# Designing an antibody against an antibiotic biosynthesis monooxygenase

The target is an antibiotic biosynthesis monooxygenase from Alphaproteobacteria. Its binding site is mostly helical, with contributions from a strand and nearby loops, and combines hydrophobic and charged side chains.

Target sequence: MTTSRLAVTARFDIIPGKEAAFMKEMKKQAENSLSLEPDCHYFDICVDVDNPGRIILYELYEDAAAFEEHLASRHFAEFVETITPMITAKEIERWNRV

Starting antibody Fv: VH: QVQLVQSGAEVKKPGSSVKVSCKASGGSFSIYYIHWVRQAPGQGLEWMGGILPFLNIIDYNQRFKGRVTITADESTSTAYMELSSLRSEDTAVYYCARTRGPFSLREPFEYWGQGTLVTVSS VL: DIVMTQTPLSLSVTPGQPASISCRSSQSLVNRKGNSLLHWYLQKPGQSPQLLIYFASNRYSGVPDRFSGSGSGTDFTLKISRVEAEDVGVYYCMQNAGSTPTFGQGTKLEIK

This is the structural model for those sequences.
Amino acid sequence: MTTSRLAVTARFDIIPGKEAAFMKEMKKQAENSLSLEPDCHYFDICVDVDNPGRIILYELYEDAAAFEEHLASRHFAEFVETITPMITAKEIERWNRV
Amino acid sequence: QVQLVQSGAEVKKPGSSVKVSCKASGGSFSIYYIHWVRQAPGQGLEWMGGILPFLNIIDYNQRFKGRVTITADESTSTAYMELSSLRSEDTAVYYCARTRGPFSLREPFEYWGQGTLVTVSS
Amino acid sequence: DIVMTQTPLSLSVTPGQPASISCRSSQSLVNRKGNSLLHWYLQKPGQSPQLLIYFASNRYSGVPDRFSGSGSGTDFTLKISRVEAEDVGVYYCMQNAGSTPTFGQGTKLEIK
């Protein structure tokens, strides 16, 4: 049986003045996911063309269980704790990649 | 110390809706699953659904066929469960519960609210 | 849904004597890390459920060491080495290995 991989999009709005600190932590999280999670296949960080305080992530996981393992990881918990005081908004969505 | 305090008992008519609140204190809110479990009089425990507020990931027991809506408000550390199209068999004590560990559906339910009695009668 | 079957459904025990409650699942509860996603709760009369044992065998903080859990896969046991009056209530096993968490029917423990 062929199953679709799970894509995740995340959008963050960053508190003005905290963009560099956020990006440092975001790059560390992307590197941790790609190196520590065998079933995290892609993790891209994009900045809005017109707004340096608006970040979009595209992440790709083997399946829903792989994303569950991502959420349960220590490095993700540390990331969330560190970046929460740097952001004003977030939106996370899950997609089946076709 | 983590505590979950639920809204008070309610008496409802068939066909109406009820919304139960669950306010968390004494710990982080957004990174833990909040689950809803009900218990009809003299009966066992039945899971209704759960929410991970930080990501707004919501899971429902399909048995309720869209009659349950679970939400959370991070600013007030409060989770909500709304059950619509009430029937007499929905008479139960409704509990909220928070998981032991963050971010995982696979953690046990560590902290429980006091329960909210919902009585459905005509 | 994974069906959880508890035996016995009712248990009457003389204080100081052991008690044993069985819980069987319709499917294996072992995750990829080798943990069994099976948890035990006690609901004392008039109270909310409280966690006793998690991941089949880990005793929750503050739970007396007379409580122990064992088993793996599909067959699980909760043991109380010496039942005390405060142990009265209904014991539930719960699995959260599947997409829908499910509970056993409950085992009512009473003192003779």
């Amino acid at each position: 049986m062929t199953t679709s991989r799970l894509a995740v999009t995340a959008r963050f709005d960053i508190i003005p003045g905290k963009e560099a600190a956020f990006m440092k932590e975001m790059k560390k999280q992307a590197e941790n996911s790609l190196s520590l999670e065998p079933d995290c296949h892609y993790f891209d960080i994009c900045v809005d063309v017109d707004n340096p305080g608006r970040i979009i992530l595209y992440e790709l996981y083997e399946d829903a269980a792989a994303f569950e393992e991502h959420l349960a990881s220590r490095h993700f918990a540390e990331f969330v704790e560190t970046i929460t005081p740097m952001i004003t908004a977030k939106e996370i969505e899950r997609w089946n990649r076709v | 110390q983590v505590q979950l305090v639920q809204s008070g008992a309610e008496v409802k008519k068939p066909g109406s809706s009820v919304k139960v609140s669950c306010k968390a204190s004494g710990g982080s809110f957004s990174i833990y699953y909040i689950h809803w479990v009900r218990q009809a009089p003299g009966q066992g425990l039945e899971w209704m659904g759960g929410i991970l507020p930080f990501l707004n990931i919501i899971d429902y027991n399909q048995r309720f066929k869209g009659r349950v809506t679970i939400t959370a408000d991070e600013s007030t550390s409060t989770a909500y469960m709304e059950l619509s199209s009430l029937r007499s068999e929905d008479t139960a004590v409704y509990y909220c519960a928070r998981t032991r560990g963050p971010f995982s559906l696979r953690e046990p339910f560590e902290y429980w609210g006091q329960g909210t009695l919902v009585t459905v009668s005509s | 849904d994974i069906v959880m079957t508890q035996t016995p459904l009712s248990l009457s025990v003389t204080p100081g004597q052991p008690a044993s409650i069985s819980c069987r699942s319709s499917q294996s509860l072992v995750n990829r890390k080798g943990n069994s996603l099976l948890h035990w709760y006690l609901q004392k009369p008039g109270q909310s459920p409280q966690l006793l044992i998690y991941f089949a065998s880990n005793r929750y903080s503050g739970v007396p060491d007379r409580f122990s859990g064992s088993g793996s896969g599909t067959d699980f046991t909760l043991k109380i080495s010496r039942v005390e009056a405060e142990d009265v209530g209904v014991y539930y096993c719960m699995q959260n290995a599947g997409s829908t968490p499910t509970f056993g029917q409950g085992t009512k423990l009473e003192i003779k």

Numbering is sequential along each chain, and antibody residues are marked heavy or light. All structures and outcomes are computed, and none has been confirmed by experiment. Each variant is built on and compared with the parent sequence, meaning the best design so far.

## 1. Heavy R106T

Relative to the parent sequence, heavy R106T is predicted to bind far worse. Heavy R106, in CDR-H3, forms a salt bridge with target E68. Threonine is short and uncharged, and the variant has no reliable pose, which suggests that the bridge helps anchor the antibody.

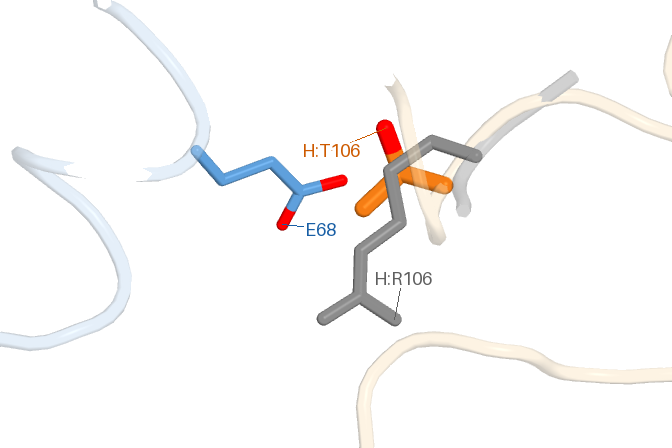
Heavy R106T near target E68, with the old side chain gray, the new one orange and the target blue. Here and below, any dashes link polar atoms that lie close in one sampled model; the discussion ignores those that don't recur across predictions.

## 2. Heavy F103I

For heavy F103I, the binding prediction is strongly unfavorable. This CDR-H3 phenylalanine rests against target L71, F76, A77 and V80. Isoleucine is also hydrophobic, yet the antibody can no longer be placed with confidence. Its shape, branched next to the backbone, may fit this helical patch poorly.

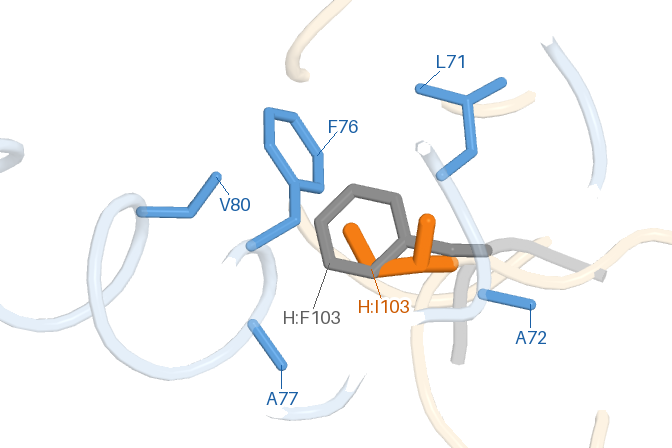
Heavy F103I beside target L71, F76, A77 and V80.

## 3. Heavy F54T

The expected effect of heavy F54T is to weaken binding greatly. In CDR-H2, heavy F54 lies against target V80 and K90. No dependable complex emerges with threonine, plausibly because it is too small and polar to cover the valine and the lysine's hydrocarbon stem.

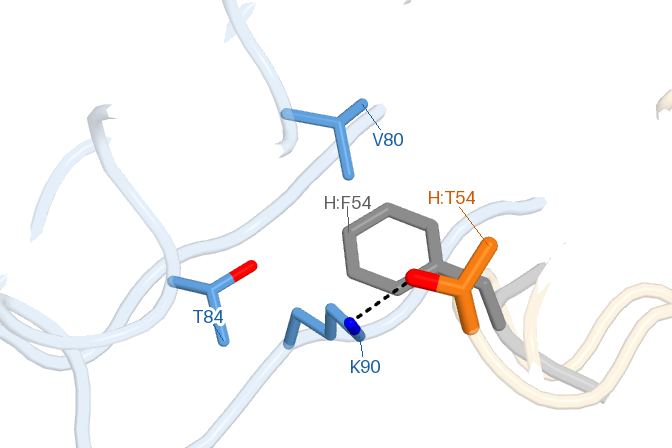
Heavy F54T with target V80, T84 and K90.

## 4. Heavy S104M + heavy R106H + light R32D

With heavy S104M + heavy R106H + light R32D, the antibody is a much weaker predicted binder. Heavy S104 has no stable contact to lose. Mostly neutral histidine, however, replaces the partner of target E68, and aspartate puts a negative charge where light R32, in CDR-L1, pairs with target D39 and E69. Either could hurt, but the uncertain pose cannot tell us which.

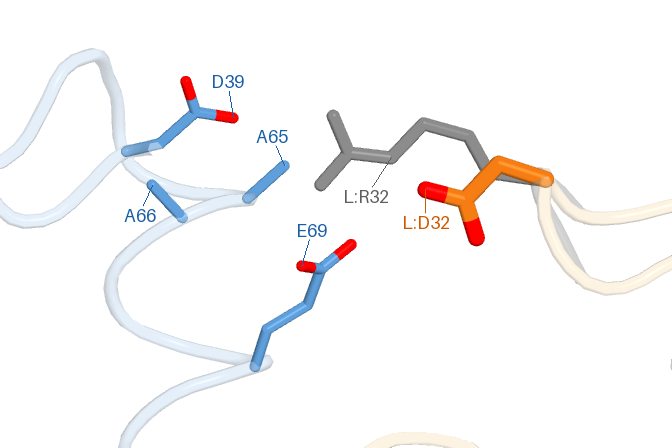
Light R32D, overlaid on the parent pose, near target D39 and E69.

## 5. Heavy I57D + heavy F103Y + light R32M

Introduced together, heavy I57D + heavy F103Y + light R32M severely compromise the computed affinity. The changes put a charge where CDR-H2 meets target F67, add a hydroxyl at the hydrophobic patch around target F76, and remove the charge facing target D39 and E69. The pose is unresolved, as is each change's share of the loss.

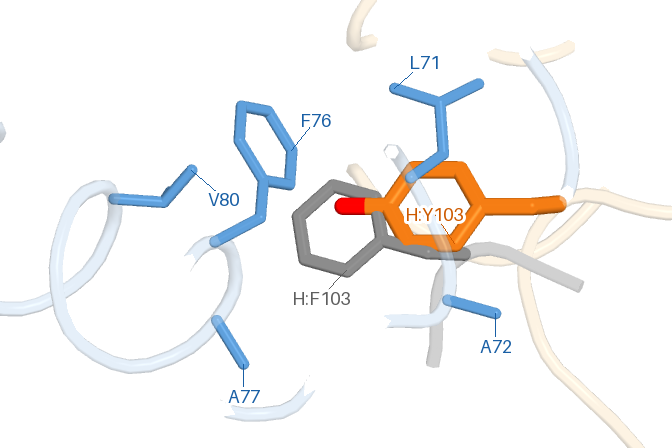
Heavy F103Y facing target L71, F76, A77 and V80.

## 6. Heavy L55D + heavy I57W + heavy R106Y

If we make heavy L55D + heavy I57W + heavy R106Y, the antibody is expected to bind much worse. In the parent sequence, heavy L55 of CDR-H2 nestles against target L71 and I92, heavy I57 meets target F67, and heavy R106 pairs with target E68. No convincing pose remains. A buried charge, excess bulk and a missing salt bridge are all possible causes.

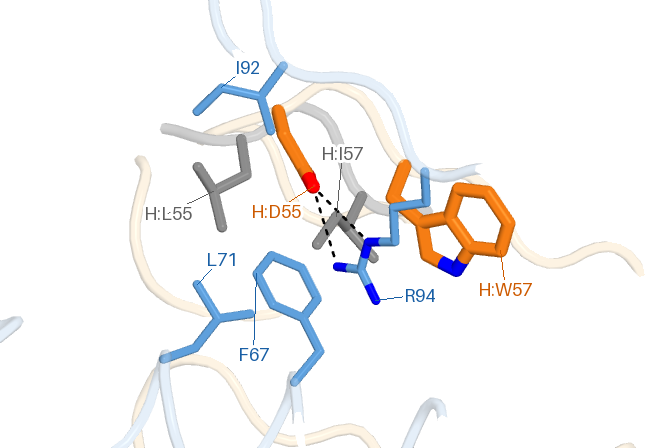
Heavy L55D + heavy I57W near target F67, L71, I92 and R94.

## 7. Heavy I31L + heavy R106N + light R32K

Compared with the parent sequence, heavy I31L + heavy R106N + light R32K is predicted to bind far worse. Heavy I31, in CDR-H1, only grazes target V80, and lysine preserves the charge that light R32 offers target D39 and E69. Losing the partner of target E68 is therefore the likeliest cause, although the pose is too uncertain to check.

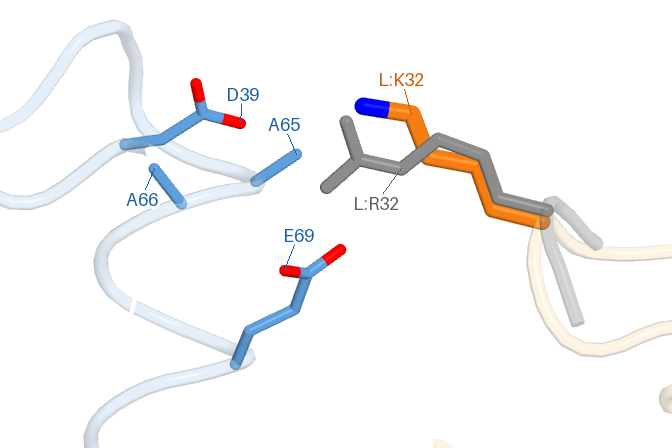
Light R32K beside target D39 and E69.

## 8. Heavy L55W + heavy F103I + heavy R106Y

For heavy L55W + heavy F103I + heavy R106Y, the computed verdict is strongly unfavorable, with no trustworthy pose. The variant includes a change already damaging alone, heavy F103I, and removes the charge facing target E68. Tryptophan might also crowd target L71 and I92, but its effect is not isolated.

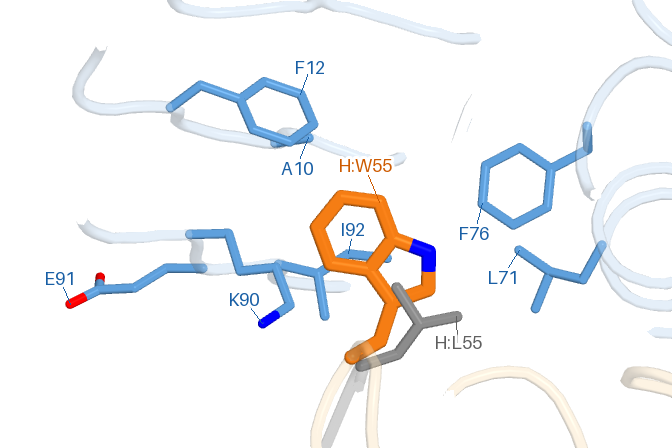
Heavy L55W among target L71, F76, K90 and I92.

## 9. Light P101F

The predicted effect of light P101F is to strengthen binding, and this variant becomes the parent sequence. Neither proline nor phenylalanine at this CDR-L3 position touches the target consistently, so contacts do not explain the gain. An indirect effect on loop shape or chain pairing is possible.

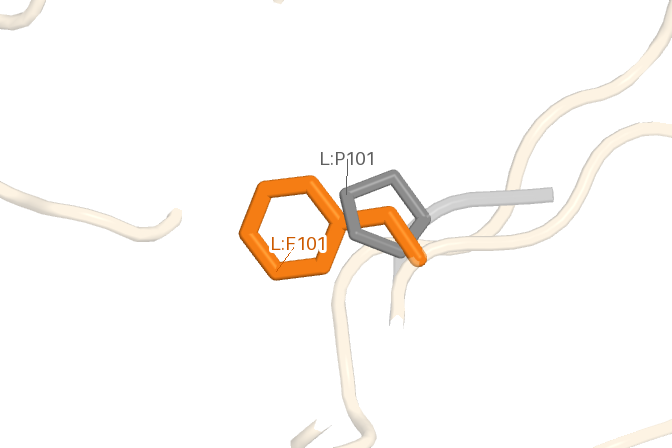
Light P101F, with no target residue close enough to show.

## 10. Heavy I31F + heavy F103S + heavy L105I

With heavy I31F + heavy F103S + heavy L105I, the antibody is a far weaker binder in the prediction. Heavy F31 makes fuller contact with target V80, while heavy position 105 still only brushes target E68. Heavy S103 touches target L71 and hydrogen-bonds to its backbone but gives up target F76, A77 and V80. The lost hydrophobic contact may outweigh the gains.

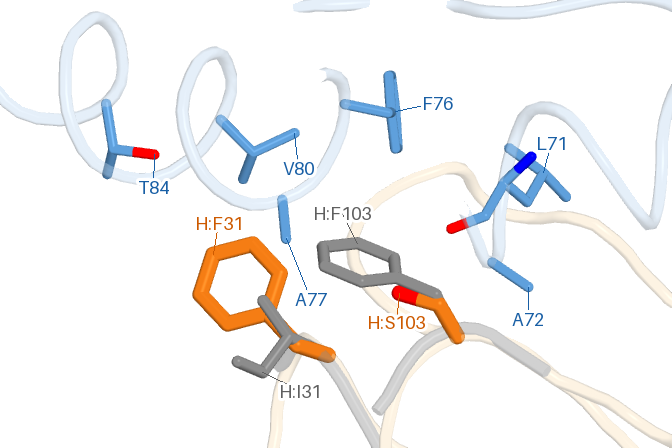
Heavy F103S + heavy I31F near target L71, F76, A77 and V80.

## 11. Heavy F54D

Introduced alone, heavy F54D sharply reduces the modelled affinity. Aspartate trades the ring's contacts with target V80 and K90 for a salt bridge to that lysine, while framework residue heavy E74 loses its own bridge to it. The antibody thus appears to surrender hydrophobic contact merely to swap one ion pair for another.

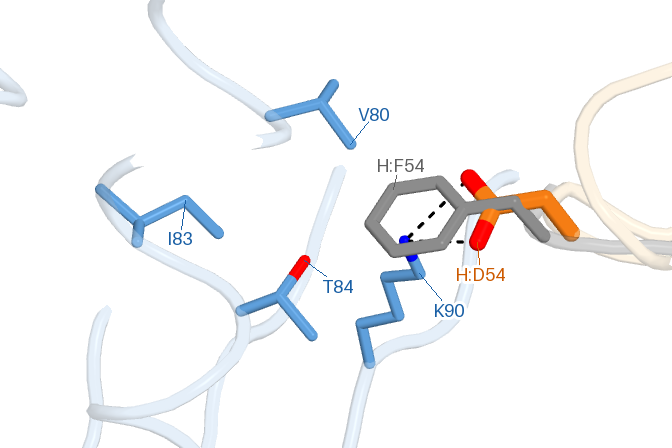
Heavy F54D with target V80, I83, T84 and K90.

## 12. Heavy F103V + heavy S104L + heavy R106K

If we make heavy F103V + heavy S104L + heavy R106K, binding is expected to be far worse. Heavy V103 sits against target E68, L71 and A72, and heavy L104 also meets target E68. Heavy K106, despite its charge, finds no lasting partner.

The whole pose moves. Heavy I31 reaches target F76 and A77, and heavy F54 reaches target L71, but heavy I57 leaves target F67 and light R32 loses target D39. The new contacts apparently cannot replace the old.

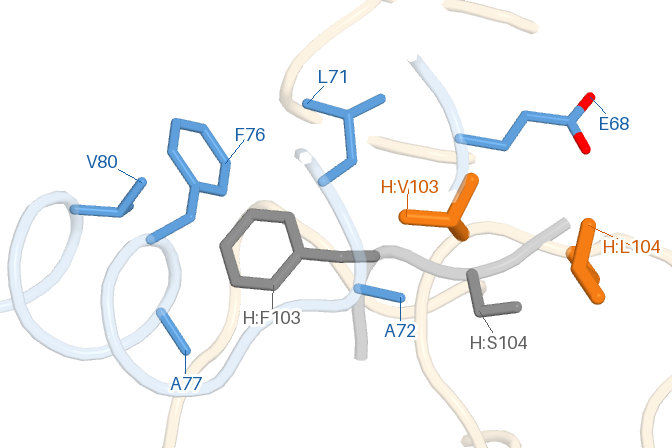
Heavy F103V + heavy S104L beside target E68, L71 and A72.

## 13. Heavy F103I

Relative to the parent sequence, now carrying light P101F, heavy F103I is again predicted to bind far worse. The ring's contacts with target L71, F76, A77 and V80 give way to an uncertain pose, so the light-chain change does not rescue isoleucine.

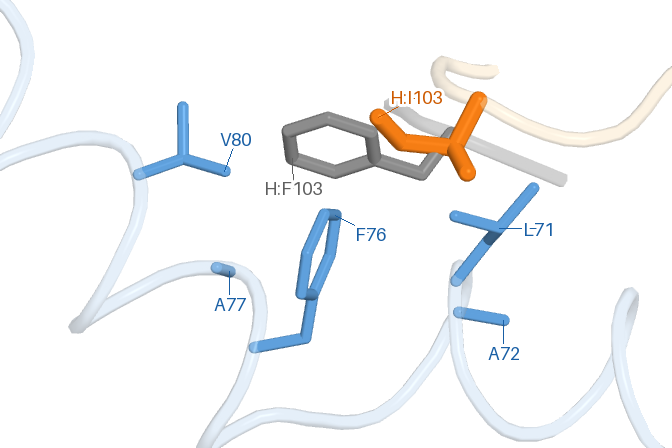
Heavy F103I near target L71, F76, A77 and V80.

## 14. Heavy R106Y

For heavy R106Y alone, the binding prediction is strongly unfavorable. Tyrosine is large but cannot form the salt bridge to target E68, and no reliable pose results. Together with variant 1, this suggests that neutral residues, small or large, are poor substitutes.

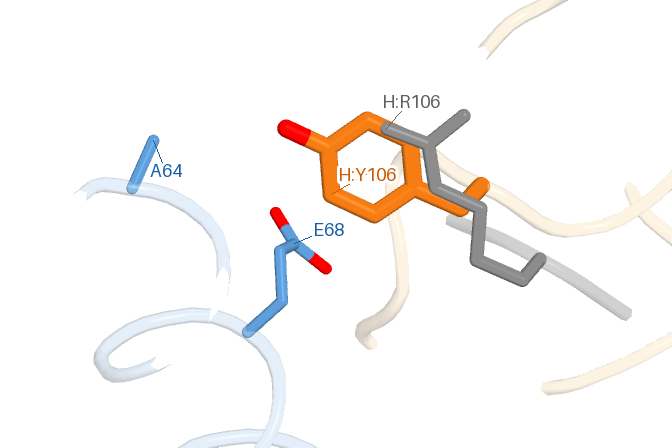
Heavy R106Y with target A64 and E68.

## 15. Heavy I57L

The computed effect of heavy I57L is to strengthen binding, and the change joins light P101F in the parent sequence. Isoleucine contacts target F67, whereas leucine lies against target R94 on the strand. Moving the branch one carbon outward may help the side chain reach the arginine's hydrocarbon stem.

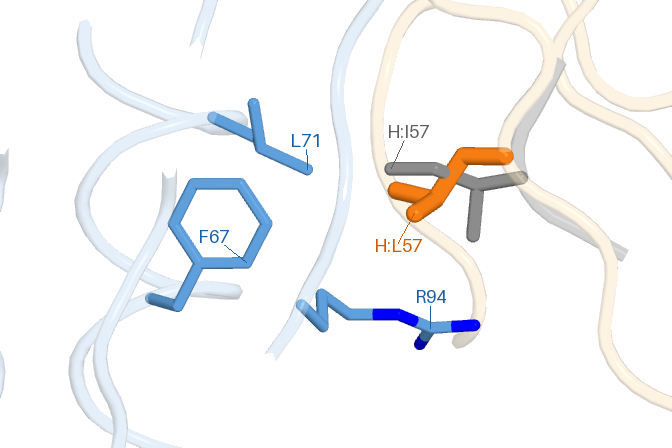
Heavy I57L beside target F67, L71 and R94.

## 16. Heavy P102K + heavy F103L + heavy S104N

With heavy P102K + heavy F103L + heavy S104N, the antibody is a stronger predicted binder, and all three changes are kept. Heavy K102 grazes target A77, where proline had no stable contact. Heavy L103 gives up target L71 and V80, retains F76 and A77, and forms a backbone-to-backbone hydrogen bond with target A72. Heavy N104 rests against that alanine, which serine only brushed.

Removing proline may let the loop settle against the helix, and leucine may suit it better than isoleucine or valine. No single change can take the credit.

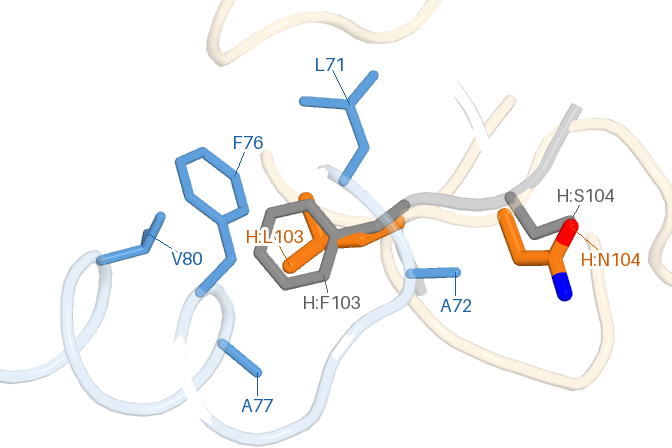
Heavy F103L + heavy S104N near target A72, F76 and A77.

## The resulting design and what the target wants

The best design combines light P101F with heavy I57L + P102K + F103L + S104N and is predicted to bind far better than the starting antibody.

Final sequence: VH: QVQLVQSGAEVKKPGSSVKVSCKASGGSFSIYYIHWVRQAPGQGLEWMGGILPFLNLIDYNQRFKGRVTITADESTSTAYMELSSLRSEDTAVYYCARTRGKLNLREPFEYWGQGTLVTVSS VL: DIVMTQTPLSLSVTPGQPASISCRSSQSLVNRKGNSLLHWYLQKPGQSPQLLIYFASNRYSGVPDRFSGSGSGTDFTLKISRVEAEDVGVYYCMQNAGSTFTFGQGTKLEIK

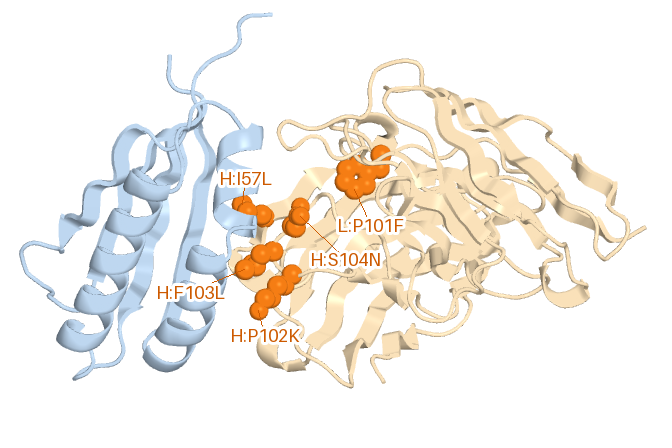
The final complex, with the target pale blue, the antibody pale orange and changed side chains as orange spheres.

In this confidently modelled complex, the heavy chain supplies most of the interface. The predictions favor hydrophobic side chains in CDR-H2: heavy F54 against target V80 and K90, heavy L55 against target L71 and I92, and heavy L57 against target F67 and R94. The backbones of heavy F54 and I58 hydrogen-bond to target K90 and R94, respectively. In CDR-H3, heavy K102, L103 and N104 are favored as a set, beside target A72, F76 and A77. Light F101 is favored without steady target contact.

Complementary charges complete the site. Heavy R106 pairs with target E68, and light R32 with target D39 and now D63. Heavy D59 and E74, neither of them varied, pair with target R94 and K90.

The predictions argue against small polar or acidic residues at heavy 54, isoleucine at heavy 103, and replacing arginine at heavy 106. Keeping heavy L55 and light R32 also looks prudent, although their replacements appear only alongside other changes.